# Mutating a minibinder against an ASCH domain

The target is an ASCH domain-containing protein from the Parcubacteria group.

Target sequence: MKKKSRLNLNPNEMAFRKIYWPLLQQKKIFTVFRPDSRMCGEHKGYCEGQKVQARIIDKVGTDWAGIPPKFSGKFFKNIIIKKIEIRKIKQLVRRDFKGSTPDIYDKNLLIYHLGVVYNLSPEEINLESLVTKISFVYL

Starting minibinder: SRFERLKAQLAAMSDAQADALFGANRGNSDVLGLAFTVLVRTEDEEKAKVFLSFMERRTAEDDAQ

Structure prediction before any mutation:
Amino acid sequence: MKKKSRLNLNPNEMAFRKIYWPLLQQKKIFTVFRPDSRMCGEHKGYCEGQKVQARIIDKVGTDWAGIPPKFSGKFFKNIIIKKIEIRKIKQLVRRDFKGSTPDIYDKNLLIYHLGVVYNLSPEEINLESLVTKISFVYL
Amino acid sequence: SRFERLKAQLAAMSDAQADALFGANRGNSDVLGLAFTVLVRTEDEEKAKVFLSFMERRTAEDDAQ
């Protein structure tokens, strides 16, 4: 489940942890995975062709404690969403991870990543789970 | 727990020692995934950078195969 404490998150924004800024700055990231379905028109969904601001989080929020994240005012990149796909994690192959962050370059690493970043239990994120694969380009 | 043990290990390591640990576990996604979990949860930015640099090198090596 997405963080509820991000009530004011602009639908034209995409959050990245601070540790990824060097990769984002170098435009090495062009694929991200998000838990559940996030298709156009859905909650926290994106649309193909949408202009989005990839923003860095200075401090991670804690949904269970009601603590919202703090965004950097300085670190962002403008991107355009190119493709959005719903996939079960078990169906992902090597090429699906091209352009993602290197810490998620296989299905097991992706599960660990999503579990940590989105605070998901093994019952909530596993090989049978749906993820949204989002591909983008930089402006 | 495995998490607490790895957390203590990573906290005691230099960046070079952490890099060596990741390399020793190059093919072990369970260890690497747990390591990332620890580094994110402890907000260890410097070792997280070491981890991401290692994973970037691993990915480049694998792609060159």

All the structures here are computed, and every effect on binding comes from a calculation on those models, not from a measurement.

1. The first mutant is G33I+F51L, made from the starting design, our initial reference. Binder G33, in helix 3, only grazes the target's L109 and Y112, while F51, in helix 4, rests against target D103. The pair is predicted to impair binding severely. No reliable pose emerges, so there are no new contacts to inspect. Glycine may let the helix approach closer than a branched isoleucine can, or leucine may fail to cover the surface that the phenyl ring did. The reference stays.

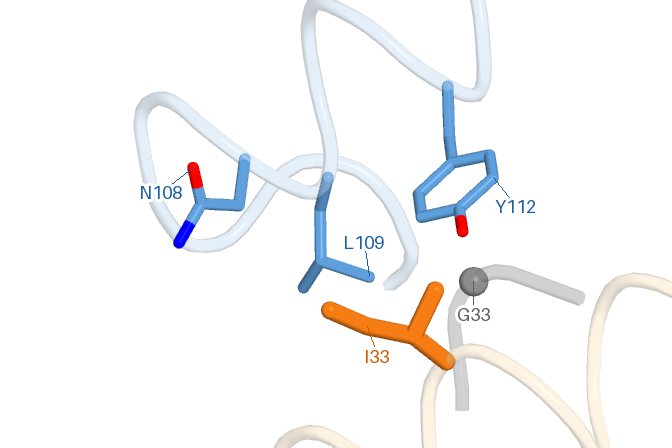
G33I near target N108, L109 and Y112, with the old side chain in gray, the new one in orange and target residues in blue, as in all the close-ups. In every panel, a dashed line is a polar contact in that particular model; only those that persist from model to model count as bonds in the text.

2. Next is S29R+E56Y. In helix 3, S29 hydrogen-bonds to target D106 and lies against N108 and L109; in helix 4, E56 forms a salt bridge with target K28. This mutant comes out far behind in the prediction, and its position on the target is uncertain. Arginine might seem a natural partner for D106, but it could be too long for a spot that suits serine. Tyrosine also lacks the negative charge that paired with K28. Either change could be responsible.

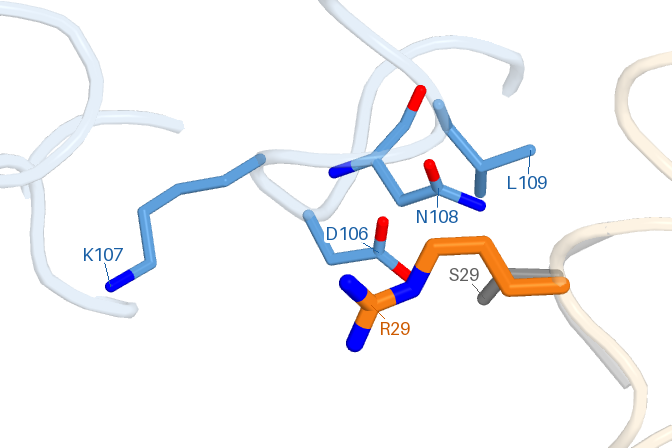
S29R, overlaid on the reference pose, with target D106, K107, N108 and L109.

3. N25H changes a residue in the binder's helix 2 that has no lasting contact with the target. The mutation is predicted to be harmless, though it brings no real gain. Histidine finds no steady partner either, which probably explains why the swap matters so little. The reference remains the starting design.

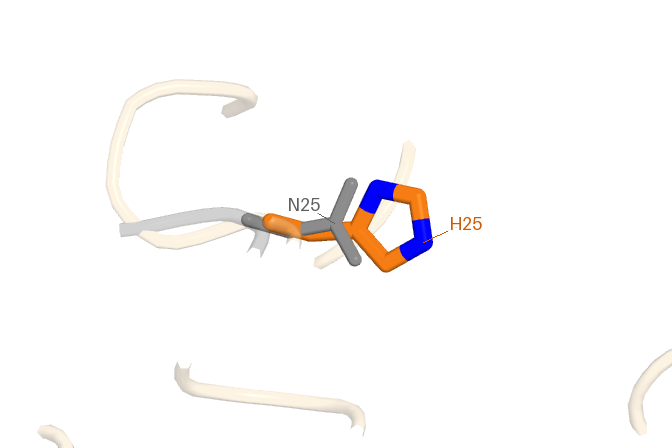
N25H, with no target residue near enough to be drawn.

4. E45K+L52Y alters two residues in helix 4. E45 makes a salt bridge with target K18, and L52 nestles against target I19, Y20 and D103. The combination is predicted to diminish binding and is dropped. The model cannot place this binder with confidence, but there are two plausible explanations: lysine puts a positive charge opposite K18, and tyrosine brings a large, rigid ring to a site that accommodated leucine.

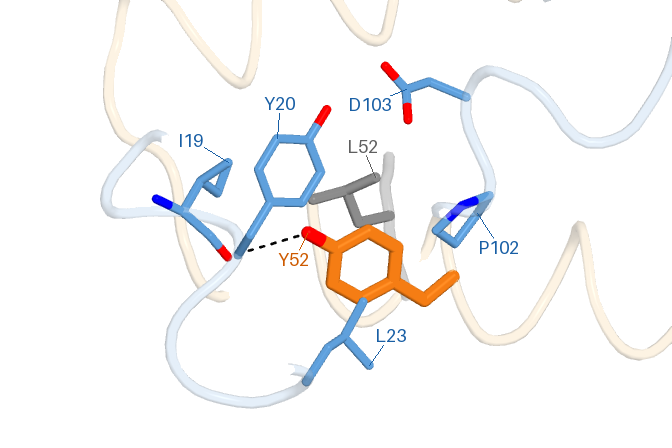
L52Y among target I19, Y20, L23, P102 and D103.

5. In F36P+L52E, the first mutation replaces a helix 3 ring that sits on target I19 and D103, and the second replaces the leucine touching those same residues and Y20. The prediction finds this very harmful and offers no dependable pose. Proline lacks the backbone NH that a helix uses for hydrogen bonding, so it may distort helix 3. Glutamate would bring a negative charge to a partly greasy patch that already holds the acidic D103.

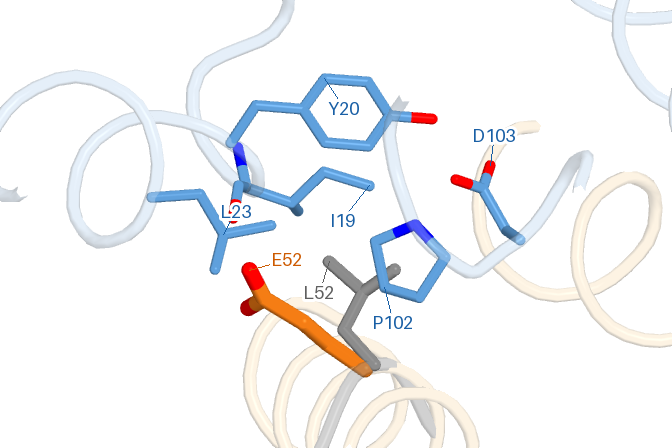
L52E, superimposed on the reference pose, with target I19, Y20, L23, P102 and D103.

6. L34N+L52T replaces two leucines with smaller polar residues. L34, in helix 3, just brushes target Y112, while L52 lies on I19, Y20 and D103. The mutant comes out behind in the prediction. N34 now leans on Y112, and binder M55 picks up Y105, but T52 touches L23 and P102 in place of its former partners, and S29 loses its hydrogen bond to D106. The new contacts apparently do not make up for the old ones, perhaps because threonine is too short to fill the leucine's place.

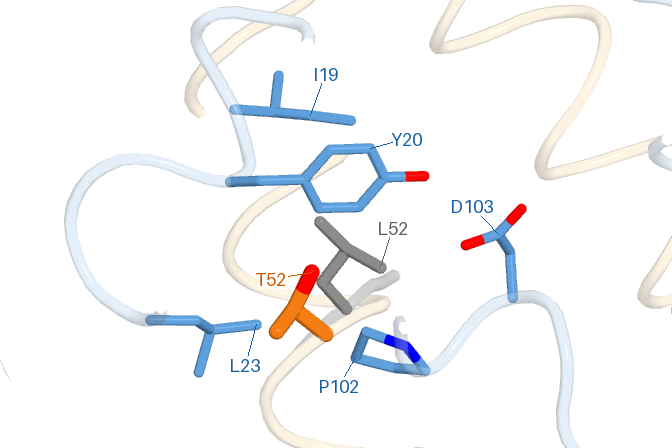
L52T with target I19, Y20, L23, P102 and D103.

7. D63K reverses a charge near the end of helix 4, where the aspartate forms a salt bridge with target R94. This is predicted to be harmful. K63 has no stable partner, and the whole binder shifts. Its F3, F36 and V40 gain contacts with target V116, P102 and I19, respectively, while S29 lets go of D106 and L109, and F51 leaves D103. With only one mutation in play, the inference is fairly direct: the salt bridge probably helps hold the pose, and a lysine facing arginine cannot do that job.

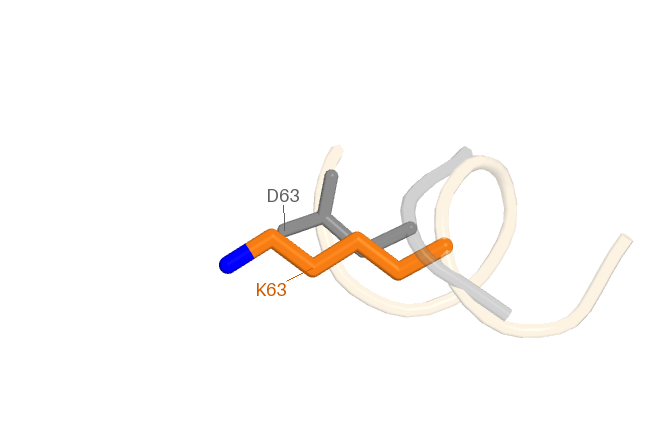
D63K, with the earlier binder overlaid on the mutant's pose and no target residue close enough to draw.

8. R41M+L52R takes an arginine out of helix 3 and puts one into helix 4. R41 has only a glancing contact with target V116, whereas L52 is seated against I19, Y20 and D103. The exchange is predicted to impair binding, and the resulting pose is too uncertain to interpret. A long, charged side chain may be a poor substitute for leucine's compact hydrocarbon, even with D103 nearby, although R41M could also contribute.

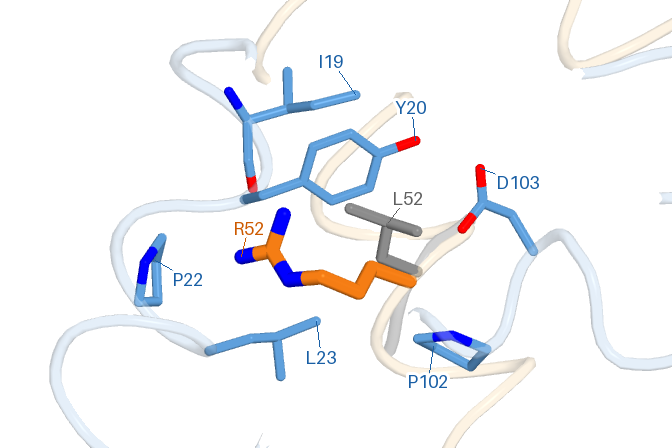
L52R, placed on the reference pose, with target I19, Y20, P22, L23, P102 and D103.

9. F51Y+L52R pairs that arginine with a neighboring mutation, adding a hydroxyl to the ring that rests on target D103. L52 again starts out against I19, Y20 and D103. In the prediction, the mutant falls behind the reference. Y51 keeps the D103 contact, and R52 hydrogen-bonds to the backbone of I19 and touches L23. Elsewhere, binder F36 trades I19 for H113 and V116, and R58 settles on Y105, but the S29 contact with L109 and the E56 salt bridge with K28 disappear. One new hydrogen bond seems poor compensation for the disturbed packing, though the two mutations cannot be judged separately.

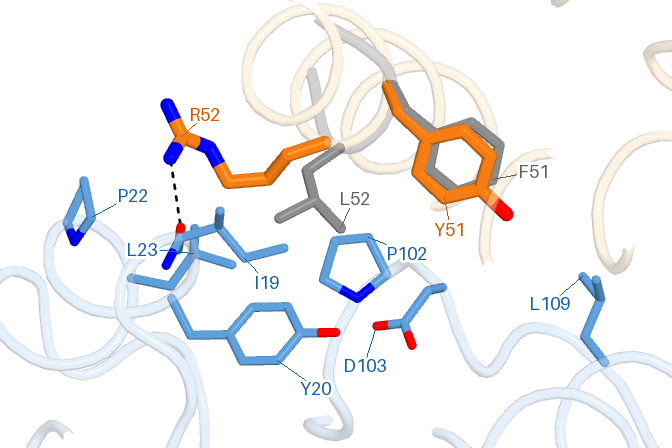
F51Y+L52R with target I19, Y20, L23, P102, D103 and L109.

10. Q17E+R58S changes Q17, a helix 2 residue with no steady target contact, and R58, which skims target Y105, D106 and L109 from helix 4. The pair is predicted to boost binding greatly and becomes the new reference. Neither E17 nor S58 holds on to the target. The gains appear elsewhere: binder F36 and R41 now press on V116, and D62 hydrogen-bonds to Y105. Removing a bulky arginine may let the helices settle, or the added negative charge may suit a target rich in lysine and arginine. The contacts do not show which mutation matters.

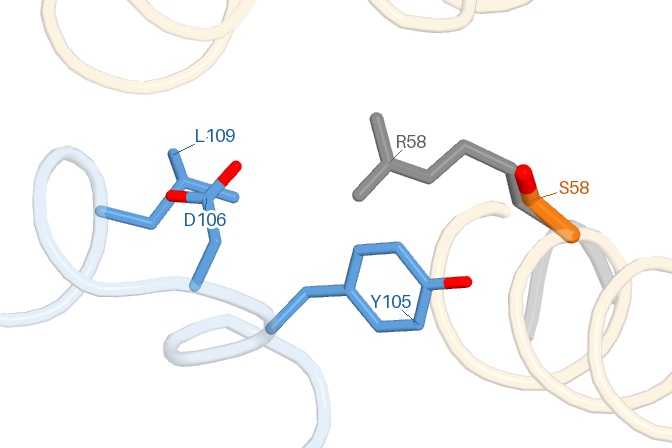
R58S near target Y105, D106 and L109.

11. T59R, made on this new reference, lengthens a helix 4 residue that lies against target Y105. It is predicted to diminish binding, so it is set aside. Locally the model looks attractive: R59 keeps the Y105 contact and hydrogen-bonds to S100 and to the backbone of S100, T101 and I104. However, binder F36 loses touch with I19. The contacts do not clearly explain the result; in these surroundings, fitting the arginine in may cost more than its hydrogen bonds return.

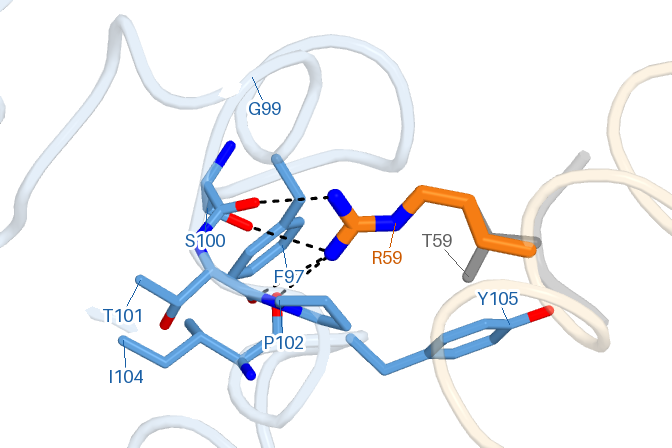
T59R beside target F97, S100, T101, P102, I104 and Y105.

12. M55S+D62A shortens two helix 4 side chains. In the reference, M55 covers target P102 and Y105, and D62 both touches Y105 and hydrogen-bonds to it. The predicted effect on binding is strongly harmful. Neither replacement keeps a steady contact, and the binder moves. Its L34, F36 and L52 pick up Y112, Y20 and L23, respectively, but F36 loses I19 and V116, and V40 also loses V116. The two original side chains likely anchor helix 4 to the target loop around Y105, although their separate shares are unknown.

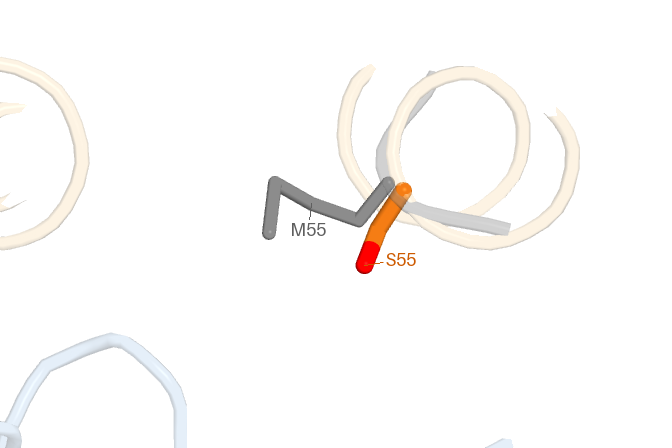
M55S, with the earlier binder superimposed on the mutant's pose and no target residue within drawing range.

13. F36Y adds a single hydroxyl to the helix 3 ring that now sits among target I19, D103 and V116. The mutation is predicted to impair binding, and phenylalanine stays. Y36 forms hydrogen bonds to R17, D103 and H113 and lies against D103, H113 and V116, yet both it and binder A48 lose contact with I19. A hydroxyl must give up its bonds to water when it enters an interface. That cost, together with the lost hydrophobic packing, may outweigh the new bonds.

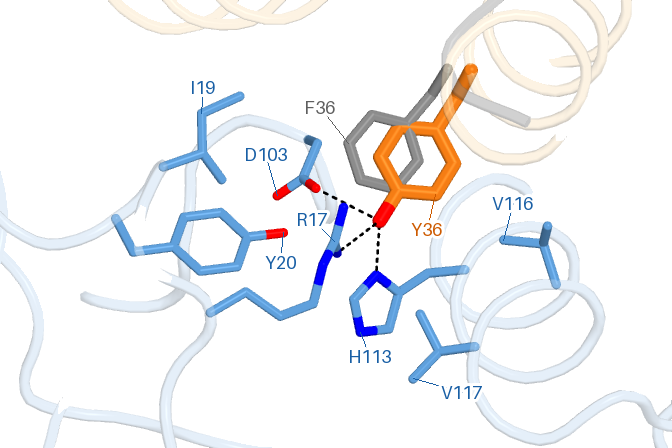
F36Y surrounded by target R17, I19, D103, H113 and V116.

14. A48L enlarges a small helix 4 residue that touches target I19. This one is predicted to improve binding and is carried forward, joining E17 and S58 in the reference. L48 keeps I19 as its partner, while binder F36 exchanges I19 for H113. Leucine probably covers more of the isoleucine's nonpolar surface than alanine could, so I19 stays well covered even as F36 changes neighbors.

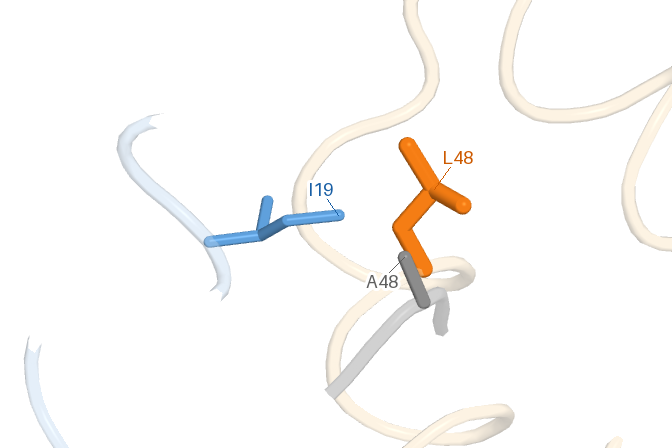
A48L next to target I19.

15. S58R+T59R restores the original arginine at position 58, where serine has no lasting target contact, and again replaces the threonine lying on Y105. The mutant comes out ahead in the prediction and takes over as the reference. Both arginines rest against Y105, and R59 hydrogen-bonds to S100 and to the backbone of F97, S100 and I104. Arginine's long stem can lie along an aromatic ring while its tip donates hydrogen bonds to a loop's carbonyls. Since T59R alone was predicted to be harmful in mutant 11, its value seems to depend on context: R58, L48 or both may help it fit.

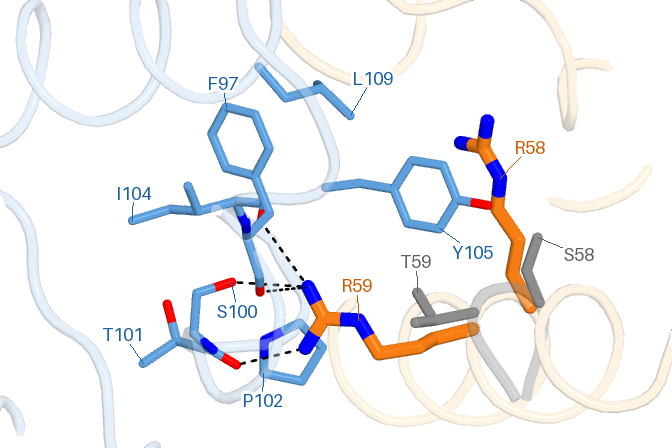
S58R+T59R with target F97, S100, I104, Y105 and L109.

16. G33R+L52E puts charges at the helix 3 glycine that lightly touches target L109 and Y112 and at the leucine seated on I19, Y20 and D103. Binding is predicted to diminish sharply, with no trustworthy pose, so the reference is unchanged. As with isoleucine, there may be too little room for arginine at position 33, and glutamate may again be unwelcome beside D103.

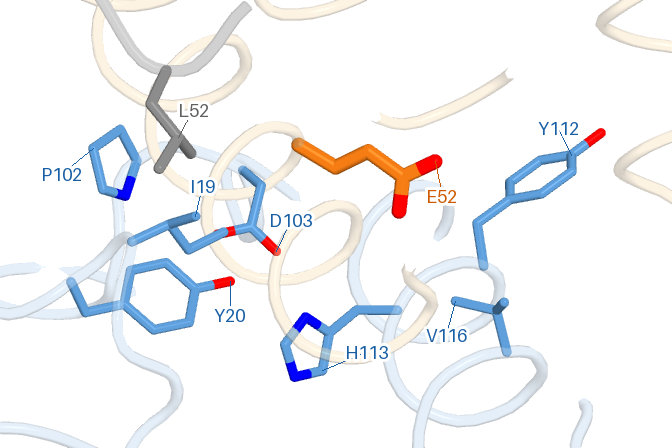
L52E, overlaid on the reference pose, with target I19, Y20, P102 and D103.

The best design overall is mutant 15, which comes out far ahead of the start in the prediction and has a confidently modeled interface. With position 58 back to arginine, its net changes are Q17E+A48L+T59R.

Final sequence: SRFERLKAQLAAMSDAEADALFGANRGNSDVLGLAFTVLVRTEDEEKLKVFLSFMERRRAEDDAQ

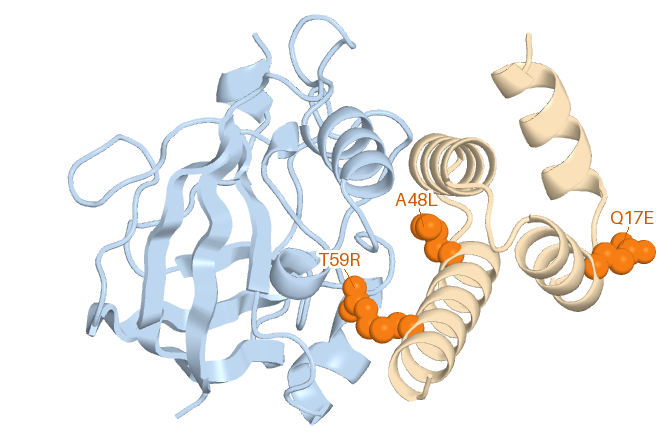
The final complex, with the target in pale blue, the binder in pale orange and the side chains that differ from the start as orange spheres.

For this target, the predictions favor a nonpolar center carried by binder helices 3 and 4. Leucines at 48 and 52 cover target I19, with L52 also reaching Y20 and D103. F36 and F51 rest on D103, and F36 also touches H113 and joins T37, V40 and R41 around V116. Along the target loop containing P102 and Y105, the models prefer side chains with reach: M55 for packing, D62 for its hydrogen bond, and arginine at 59, which is favored only in the company of R58 and L48. Around the edges, they retain acidic D63 opposite R94 and E56 opposite K28, along with a small hydrogen-bonding serine at 29.

The clearest things to avoid, according to the predictions, are a positive charge at 63 and a hydroxyl on the ring at 36. Polar, charged or bulkier replacements for L52, large residues at 33, proline at 36 and trimming M55 and D62 also fare poorly, though each was tested only in a double mutant. Extra hydrogen bonds do not guarantee better predicted binding here, especially when they come at the expense of packing on I19.